Student: The target is the bacterial LPS export ABC transporter periplasmic protein LptC: MNNNIMVKKNFFWVFTFLIIVSLSSCGKEKSEKPKISDKKSFPDQAIENFTLTHTNQGEKEWELEADRAEIYKKEGRTIVQKLKIRFYDQGKITSILTAREGELRSPSGDMEVRGDVVVISEKEGITLKTESLKWDTQRKKIVTDGFVRQEKGDTIITGQGLESDPELEKIVIKKNVKVIHKSP

The starting nanobody, numbered sequentially along its chain, is: QVQLVESGGGSVQAGGSLRLSCAASGSTFRIYFMGWYRQAPGKQRELVAAIYLEDVTDYADFVKGRFTISRDNAKNTVYLQMNSLKPEDTAVYYCKAKVEPDDSDGSFYDYWGQGTQVTVSS

Here is the predicted structure of the unmutated complex.
Amino acid sequence: MNNNIMVKKNFFWVFTFLIIVSLSSCGKEKSEKPKISDKKSFPDQAIENFTLTHTNQGEKEWELEADRAEIYKKEGRTIVQKLKIRFYDQGKITSILTAREGELRSPSGDMEVRGDVVVISEKEGITLKTESLKWDTQRKKIVTDGFVRQEKGDTIITGQGLESDPELEKIVIKKNVKVIHKSP
Amino acid sequence: QVQLVESGGGSVQAGGSLRLSCAASGSTFRIYFMGWYRQAPGKQRELVAAIYLEDVTDYADFVKGRFTISRDNAKNTVYLQMNSLKPEDTAVYYCKAKVEPDDSDGSFYDYWGQGTQVTVSS
Repeated sequence: MNNNIMVKKNFFWVFTFLIIVSLSSCGKEKSEKPKISDKKSFPDQAIENFTLTHTNQGEKEWELEADRAEIYKKEGRTIVQKLKIRFYDQGKITSILTAREGELRSPSGDMEVRGDVVVISEKEGITLKTESLKWDTQRKKIVTDGFVRQEKGDTIITGQGLESDPELEKIVIKKNVKVIHKSP
Repeated sequence: QVQLVESGGGSVQAGGSLRLSCAASGSTFRIYFMGWYRQAPGKQRELVAAIYLEDVTDYADFVKGRFTISRDNAKNTVYLQMNSLKPEDTAVYYCKAKVEPDDSDGSFYDYWGQGTQVTVSS
């Protein structure tokens, strides 16, 4: 049971062809061909209350829920809105991620999430905030090149760039590291 | 500043039920986590049940199926319904909240309640 995608075939797509007919003069071939915009796209499916479960060796590794998903099958992409991700280890939630939007790539399983990204690990006592975050399936790491704010107890660490396990056990903040101690 | 007030503790016979409540009050804030912890004499404080943003719940293995956490967002209140209580559930139960105050620089703060005693007799 690797994917929970409810398929709803309620989509409309519109092909718009702009045909321009020119009056051509004698002795020359002159025409203006219509162009179809190569930026025009529409999803193959749109799903409300989307859920996707990823397992590894029969155990849940993560589970994603989103208010809305748009699936682009030919591109191997799924765009999700208002998402939450549970990360698991040995059947227990190790961290929760929330974000405004995300993109899942098939078949790799890589993800990028954006907008008010918050990761909470109650086990480690760590809360992480950033603008965007990627899940690297091959390395099993969460990464960003953007600004990050990590909090543990009274200690705030900020910096540019991060790499971590999704459980937030081993966090590396790459550049411009600042440590701030919260006053009581 | 946020204040947490627990209620609903007390004594009950084994097999009975109790419902704990924890109300969060104070200045304007956004709640990221509310949960129940317990501490029995001579033991470390341990998580019992938690509710995160978007009503994501988590339960300790020892209480799953017997306890249910729920939330009333309008009242900033979390509940723990405890059924089929056992003497091993005897402990002080603490409420915890992780909040971001509206006027903060994005900092999170943890608040704890003062605890409520639950006693389950044989």

Tutor: Every structure and every effect on binding described here comes from computation, not from experiment.

Student: Is Y109R, in the binder's CDR3, harmful or helpful?

Tutor: Harmful, by prediction. Y109 rests against target K182, whereas the mutant cannot be placed reliably on the target. Arginine would put a positive charge beside that lysine, so repulsion is a plausible cause. The starting design remains our reference.

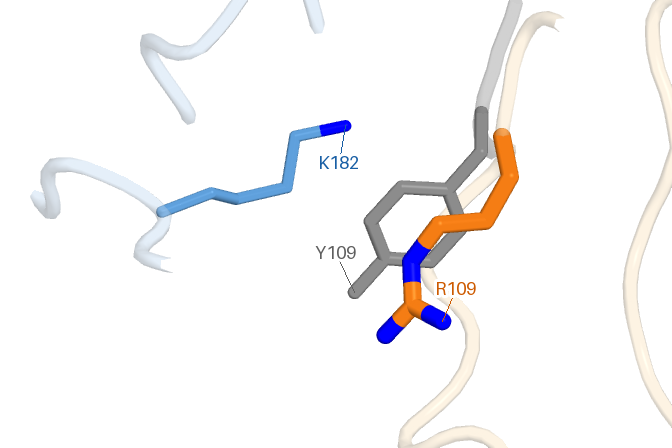
Y109R beside target K182, with the old side chain in gray, the new one in orange and target residues in blue. Throughout, dashed lines are the polar contacts of just the one model drawn; some don't hold up in repeat predictions, and the text doesn't count them.

Student: Does the F108Y mutant show enhanced affinity over the reference?

Tutor: No, predicted affinity is diminished. F108, in CDR3, lies against target T127, K129 and E151 and makes backbone hydrogen bonds to E151 and K182. Tyrosine adds only a hydroxyl, which may be hard to accommodate, but the mutant's position is too uncertain to tell.

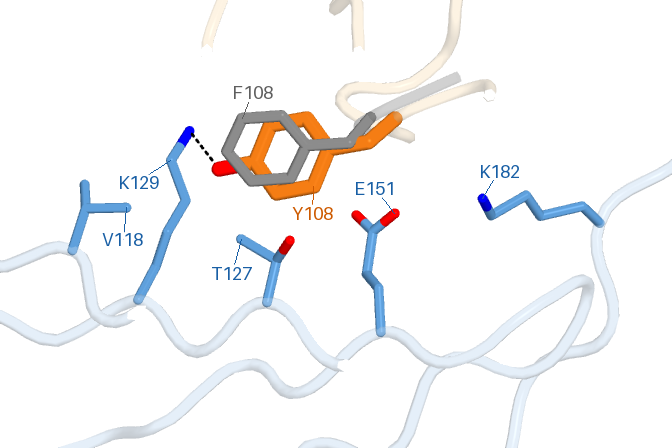
F108Y among target V118, T127, K129, E151 and K182.

Student: How would you categorise G106T: affinity-enhancing, reducing or neutral?

Tutor: Strongly affinity-reducing in the model. G106, in CDR3, only grazes target K129, R149 and E151, and no dependable complex emerges with threonine. Its branched side chain may crowd the site or disturb the loop's shape.

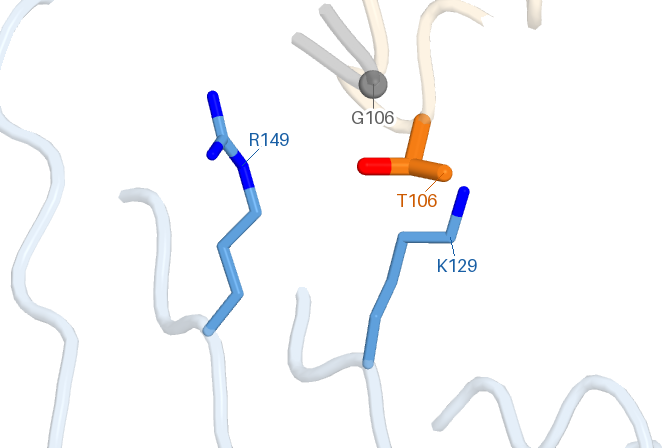
G106T near target K129 and R149.

Student: Do Y32F and S107Y together impair binding?

Tutor: Yes, binding is predicted to suffer. Y32, in CDR1, sits on target V118 and I120, while S107, in CDR3, hydrogen-bonds to target R149. One mutation removes a hydroxyl and the other adds a large ring. The resulting arrangement is uncertain, and neither can be blamed alone.

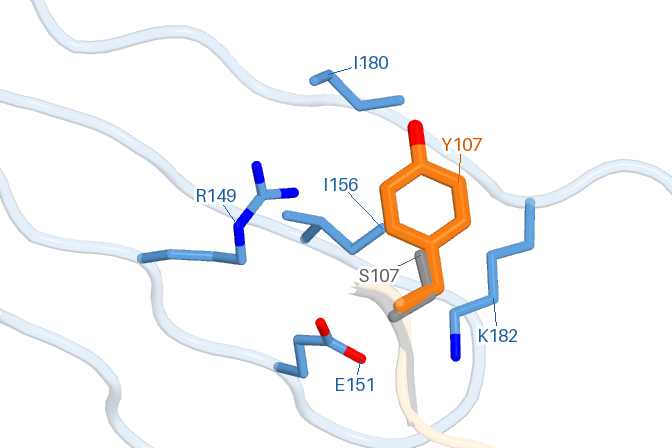
S107Y with target R149, E151, I156, I180 and K182.

Student: Would S107A strengthen the binder's grip?

Tutor: No, predicted binding stays roughly where it was. Alanine gives up the hydrogen bond to target R149 and just brushes that area. Binder D105 also loses its salt bridge to R149, while framework Y37 gains packing against target E122. Those links to R149 seem dispensable or compensated. The reference is still the starting design.

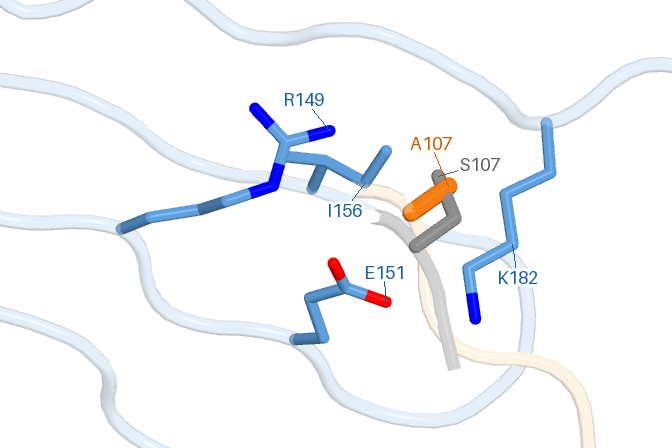
S107A with target R149, E151, I156 and K182.

Student: Is Y52D with G106T harmful or helpful?

Tutor: Very harmful, the prediction suggests. Y52, in CDR2, covers target I96 and I120, a hydrophobic surface that should suit aspartate poorly. The mutant has no trustworthy placement, however, and G106T was already very damaging alone, so the share due to Y52D is unknown.

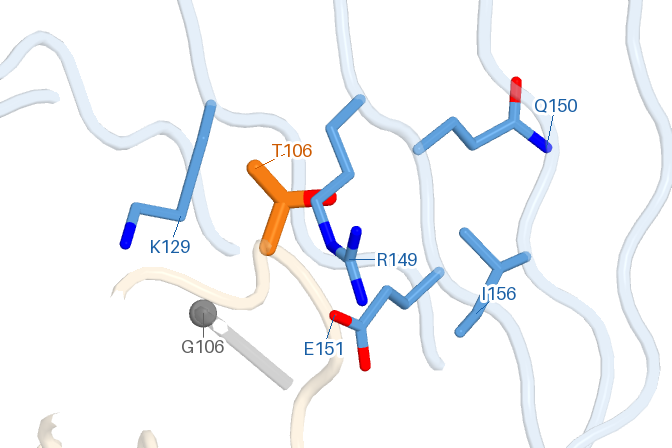
G106T, laid onto the reference pose, near target K129, R149, Q150, E151 and I156.

Student: Does the mutant with L53M and S107T show enhanced affinity?

Tutor: Yes, computed affinity is enhanced. In CDR2, L53 touches target T98, and the longer, flexible methionine also reaches V118 and I120. T107 keeps the hydrogen bond to target R149 and adds packing against K182, although binder Y109 loses its own contact there. Either mutation could be responsible, and both enter the new reference.

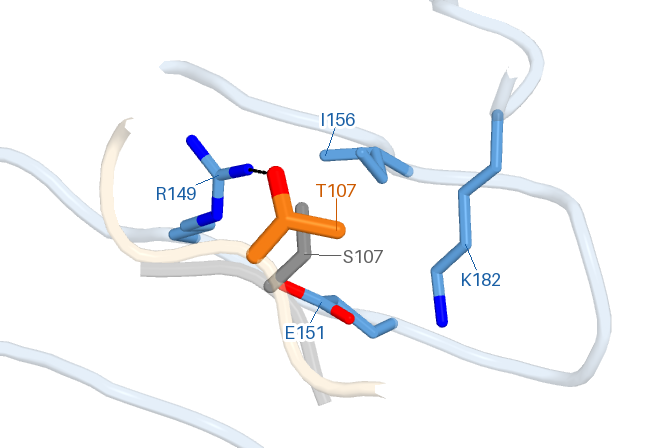
S107T with target R149, E151, I156 and K182.

Student: Is F108V affinity-enhancing, reducing or neutral?

Tutor: Affinity-enhancing, by a large predicted margin. Valine gives up the ring's contacts with target T127 and K129, but still meets E151 and keeps the backbone hydrogen bonds to E151 and K182. Binder G106 gains a backbone hydrogen bond to target K129, so the smaller side chain may let the loop settle better. V108 joins the reference.

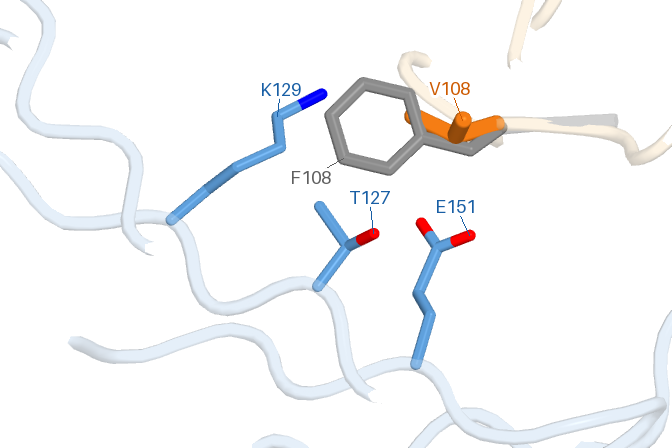
F108V beside target T127, K129 and E151.

Student: Does combining Y32S with D58I impair binding?

Tutor: Yes, modelled binding is severely impaired, with no clear bound arrangement. Serine removes the ring that covers target V118 and I120, while isoleucine replaces a CDR2 aspartate lying against target I93. Losing the aromatic packing is a plausible cause, but the two effects cannot be separated.

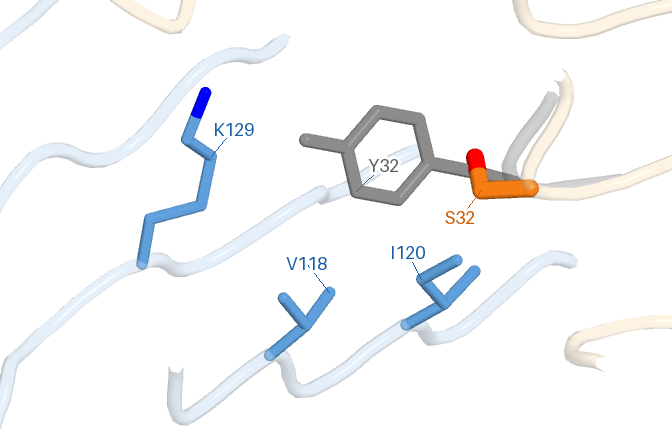
Y32S, laid onto the reference pose, with target V118, I120 and K129.

Student: Would K98N with T107Y strengthen the grip?

Tutor: No, it is expected to weaken greatly. In CDR3, position 98 trades packing against target I120 for a hydrogen bond to T127. Y107 leans on target R149 and I156 but lacks threonine's hydrogen bond, and binder K96 loses its salt bridge to target E122. The new contacts apparently fail to repay these losses.

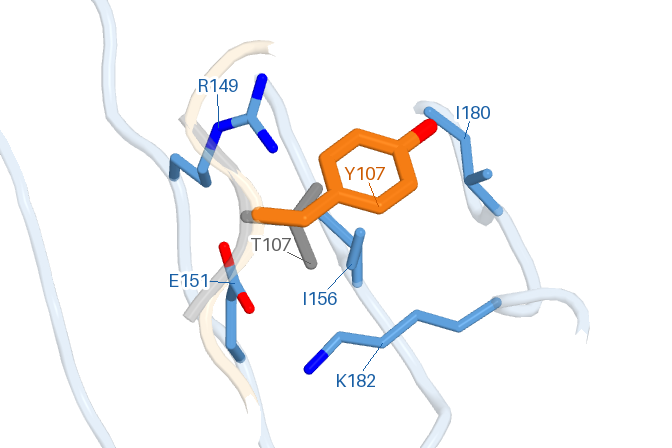
T107Y with target R149, E151, I156, I180 and K182.

Student: Is T57G harmful or helpful?

Tutor: Harmful, according to the model. This CDR2 position only skims target I93 with either residue, so the contacts do not explain the result. Glycine might make the local backbone too flexible.

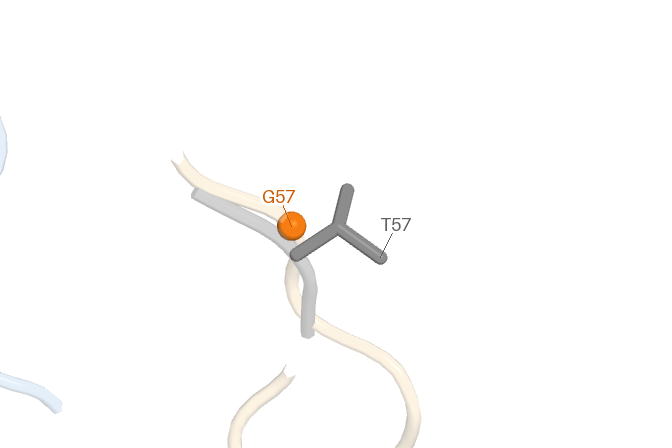
T57G, with no target residue close enough to be drawn.

Student: Does the mutant with M53Y and D105N have higher affinity than the reference?

Tutor: No, its predicted affinity is much lower. Y53 keeps contact with target T98 and I120, exchanges V118 for I96 and adds a hydrogen bond to T98. Position 105, in CDR3, has only marginal contact with target R149 before and after. These contacts offer no clear explanation, though the ring's bulk or the lost negative charge might matter.

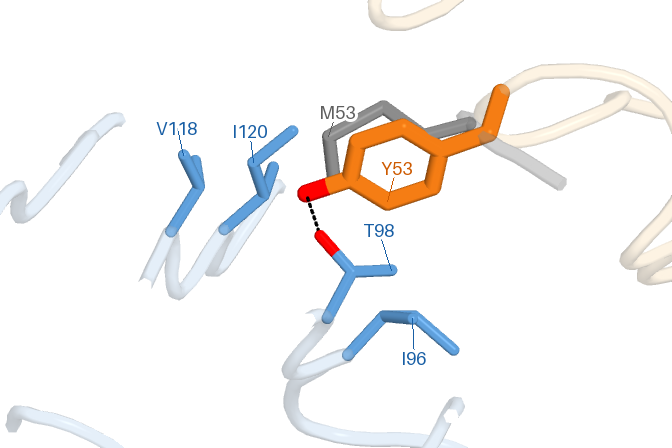
M53Y among target I96, T98, V118 and I120.

Student: How would you categorise Y32D?

Tutor: As sharply affinity-reducing in the prediction. Aspartate forms a salt bridge with target K129 but abandons the packing against V118 and I120. Binder R30 also loses its salt bridge to target D116 and ends up near the like-charged K129. One new charge pair seems a poor exchange for all that.

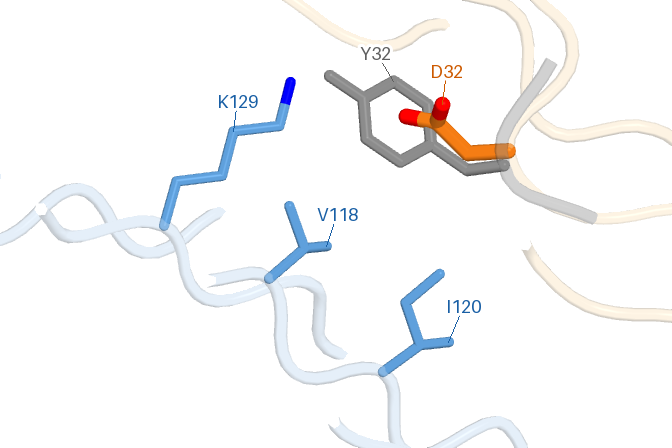
Y32D with target V118, I120 and K129.

Student: Do M53L and G106A together impair binding?

Tutor: No, they improve predicted binding. Position 53 returns to leucine and now contacts only target V118, while A106 keeps the backbone hydrogen bond to target K129. The contacts at these positions do not explain the gain. Alanine may steady the loop without threonine's bulk, but its effect is not isolated. Both mutations pass into the reference.

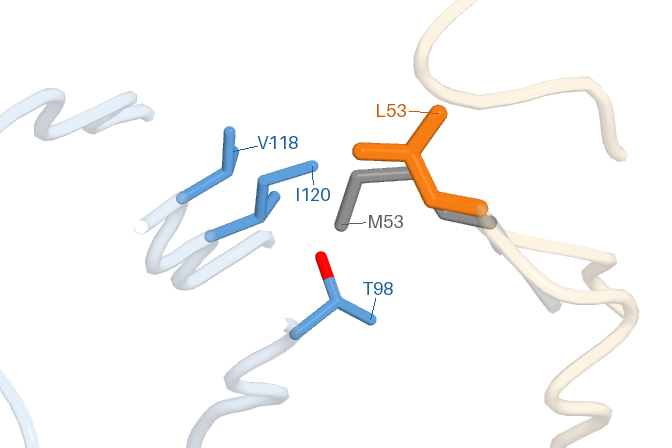
M53L beside target T98, V118 and I120.

Student: Would D58T with K96L tighten the binder's hold?

Tutor: No, the modelled hold weakens. T58 still lies against target I93, but L96, in CDR3, loses lysine's salt bridge and packing with target E122. Framework L47 picks up contact with E122, while binder Y32 loses a hydrogen bond to target K129 and binder K98 leaves target I120. The missing charge pair is a likely contributor, though D58T may also matter.

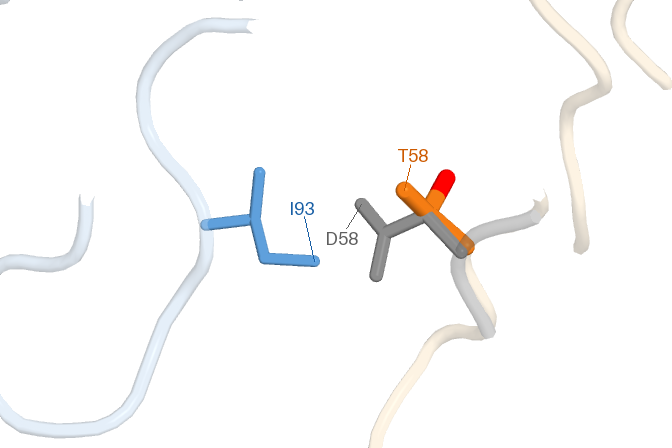
D58T beside target I93.

Student: Is R30Q with Y32R harmful or helpful?

Tutor: Very harmful, by prediction, and the mutant has no reliable placement. In CDR1, glutamine cannot reproduce R30's salt bridge to target D116. Arginine at 32 replaces a ring that covers target V118 and I120 and hydrogen-bonds to K129, and its charge could repel that lysine. Both mutations may contribute.

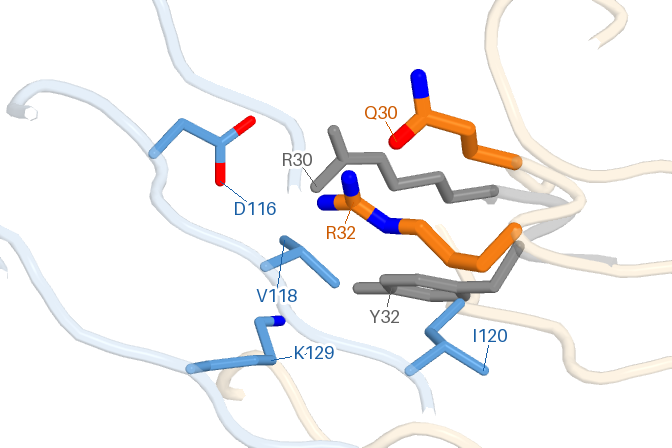
Y32R and R30Q with target D116, V118, I120 and K129.

Student: Does the mutant with R30K and E54I show enhanced affinity?

Tutor: No, computed affinity is greatly diminished. E54, in CDR2, lies against target K82 and T98, with a salt bridge to K82 and a backbone hydrogen bond to K84. Isoleucine cannot supply that charge, and lysine at 30 may meet target D116 less well than arginine does. The mutant's bound geometry is unclear, so both explanations are tentative.

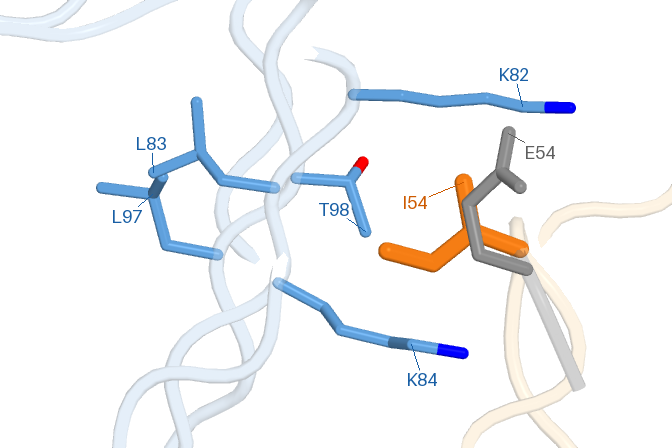
E54I, laid onto the reference pose, near target K82, L83, K84, L97 and T98.

Student: Which design comes out best overall?

Tutor: The one carrying G106A, S107T and F108V, with position 53 back at its original leucine. It is predicted to bind far better than the starting design, and its interface is modelled with confidence. Its sequence is: QVQLVESGGGSVQAGGSLRLSCAASGSTFRIYFMGWYRQAPGKQRELVAAIYLEDVTDYADFVKGRFTISRDNAKNTVYLQMNSLKPEDTAVYYCKAKVEPDDSDATVYDYWGQGTQVTVSS

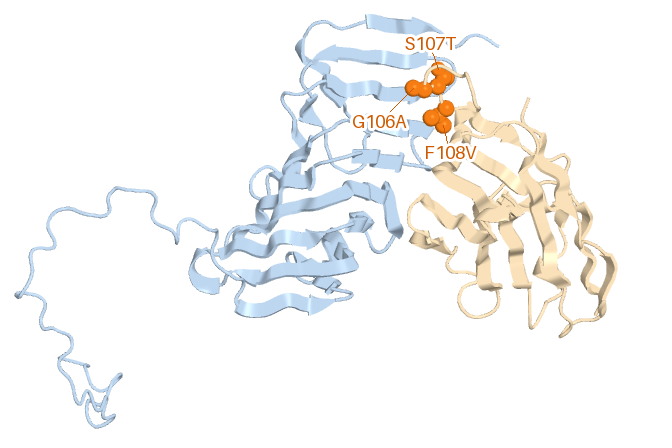
The whole final complex, with the target in pale blue, the binder in pale orange and side chains that differ from the start as orange spheres.

Student: What does this target want from a binder?

Tutor: The predictions favor hydrophobic cover for the target's strand residues I96, V118 and I120, supplied by binder Y32, Y52, L53 and V56. Tyrosine looks especially suitable at 32, where it also hydrogen-bonds to target K129. Every mutant that replaces it fares worse, although only Y32D tests the position alone.

Around that patch, they favor complementary charges: binder R30 with target D116, E54 with K82, D61 with K92, K96 with E122, and E100 with K129. Support for R30, E54 and K96 comes from paired mutations, while D61 and E100 are suggested by the modelled structure alone.

In CDR3, they favor compact side chains: alanine at 106, threonine at 107 and, most clearly, valine at 108. These accompany backbone hydrogen bonds to target K129, E151 and K182, and a hydrogen bond to R149. Binder Y109 completes the stretch, resting against target K182 and hydrogen-bonding to the backbone of S183.

The predictions argue against aspartate at 32, glycine at 57 and, at least in the starting loop, threonine at 106, tyrosine at 108 and arginine at 109. Tyrosine at 53 or 107 is also suspect, though each appears only alongside another mutation. A bigger side chain or a new polar contact is no assurance of better predicted binding here, particularly when existing packing or salt bridges are lost with it.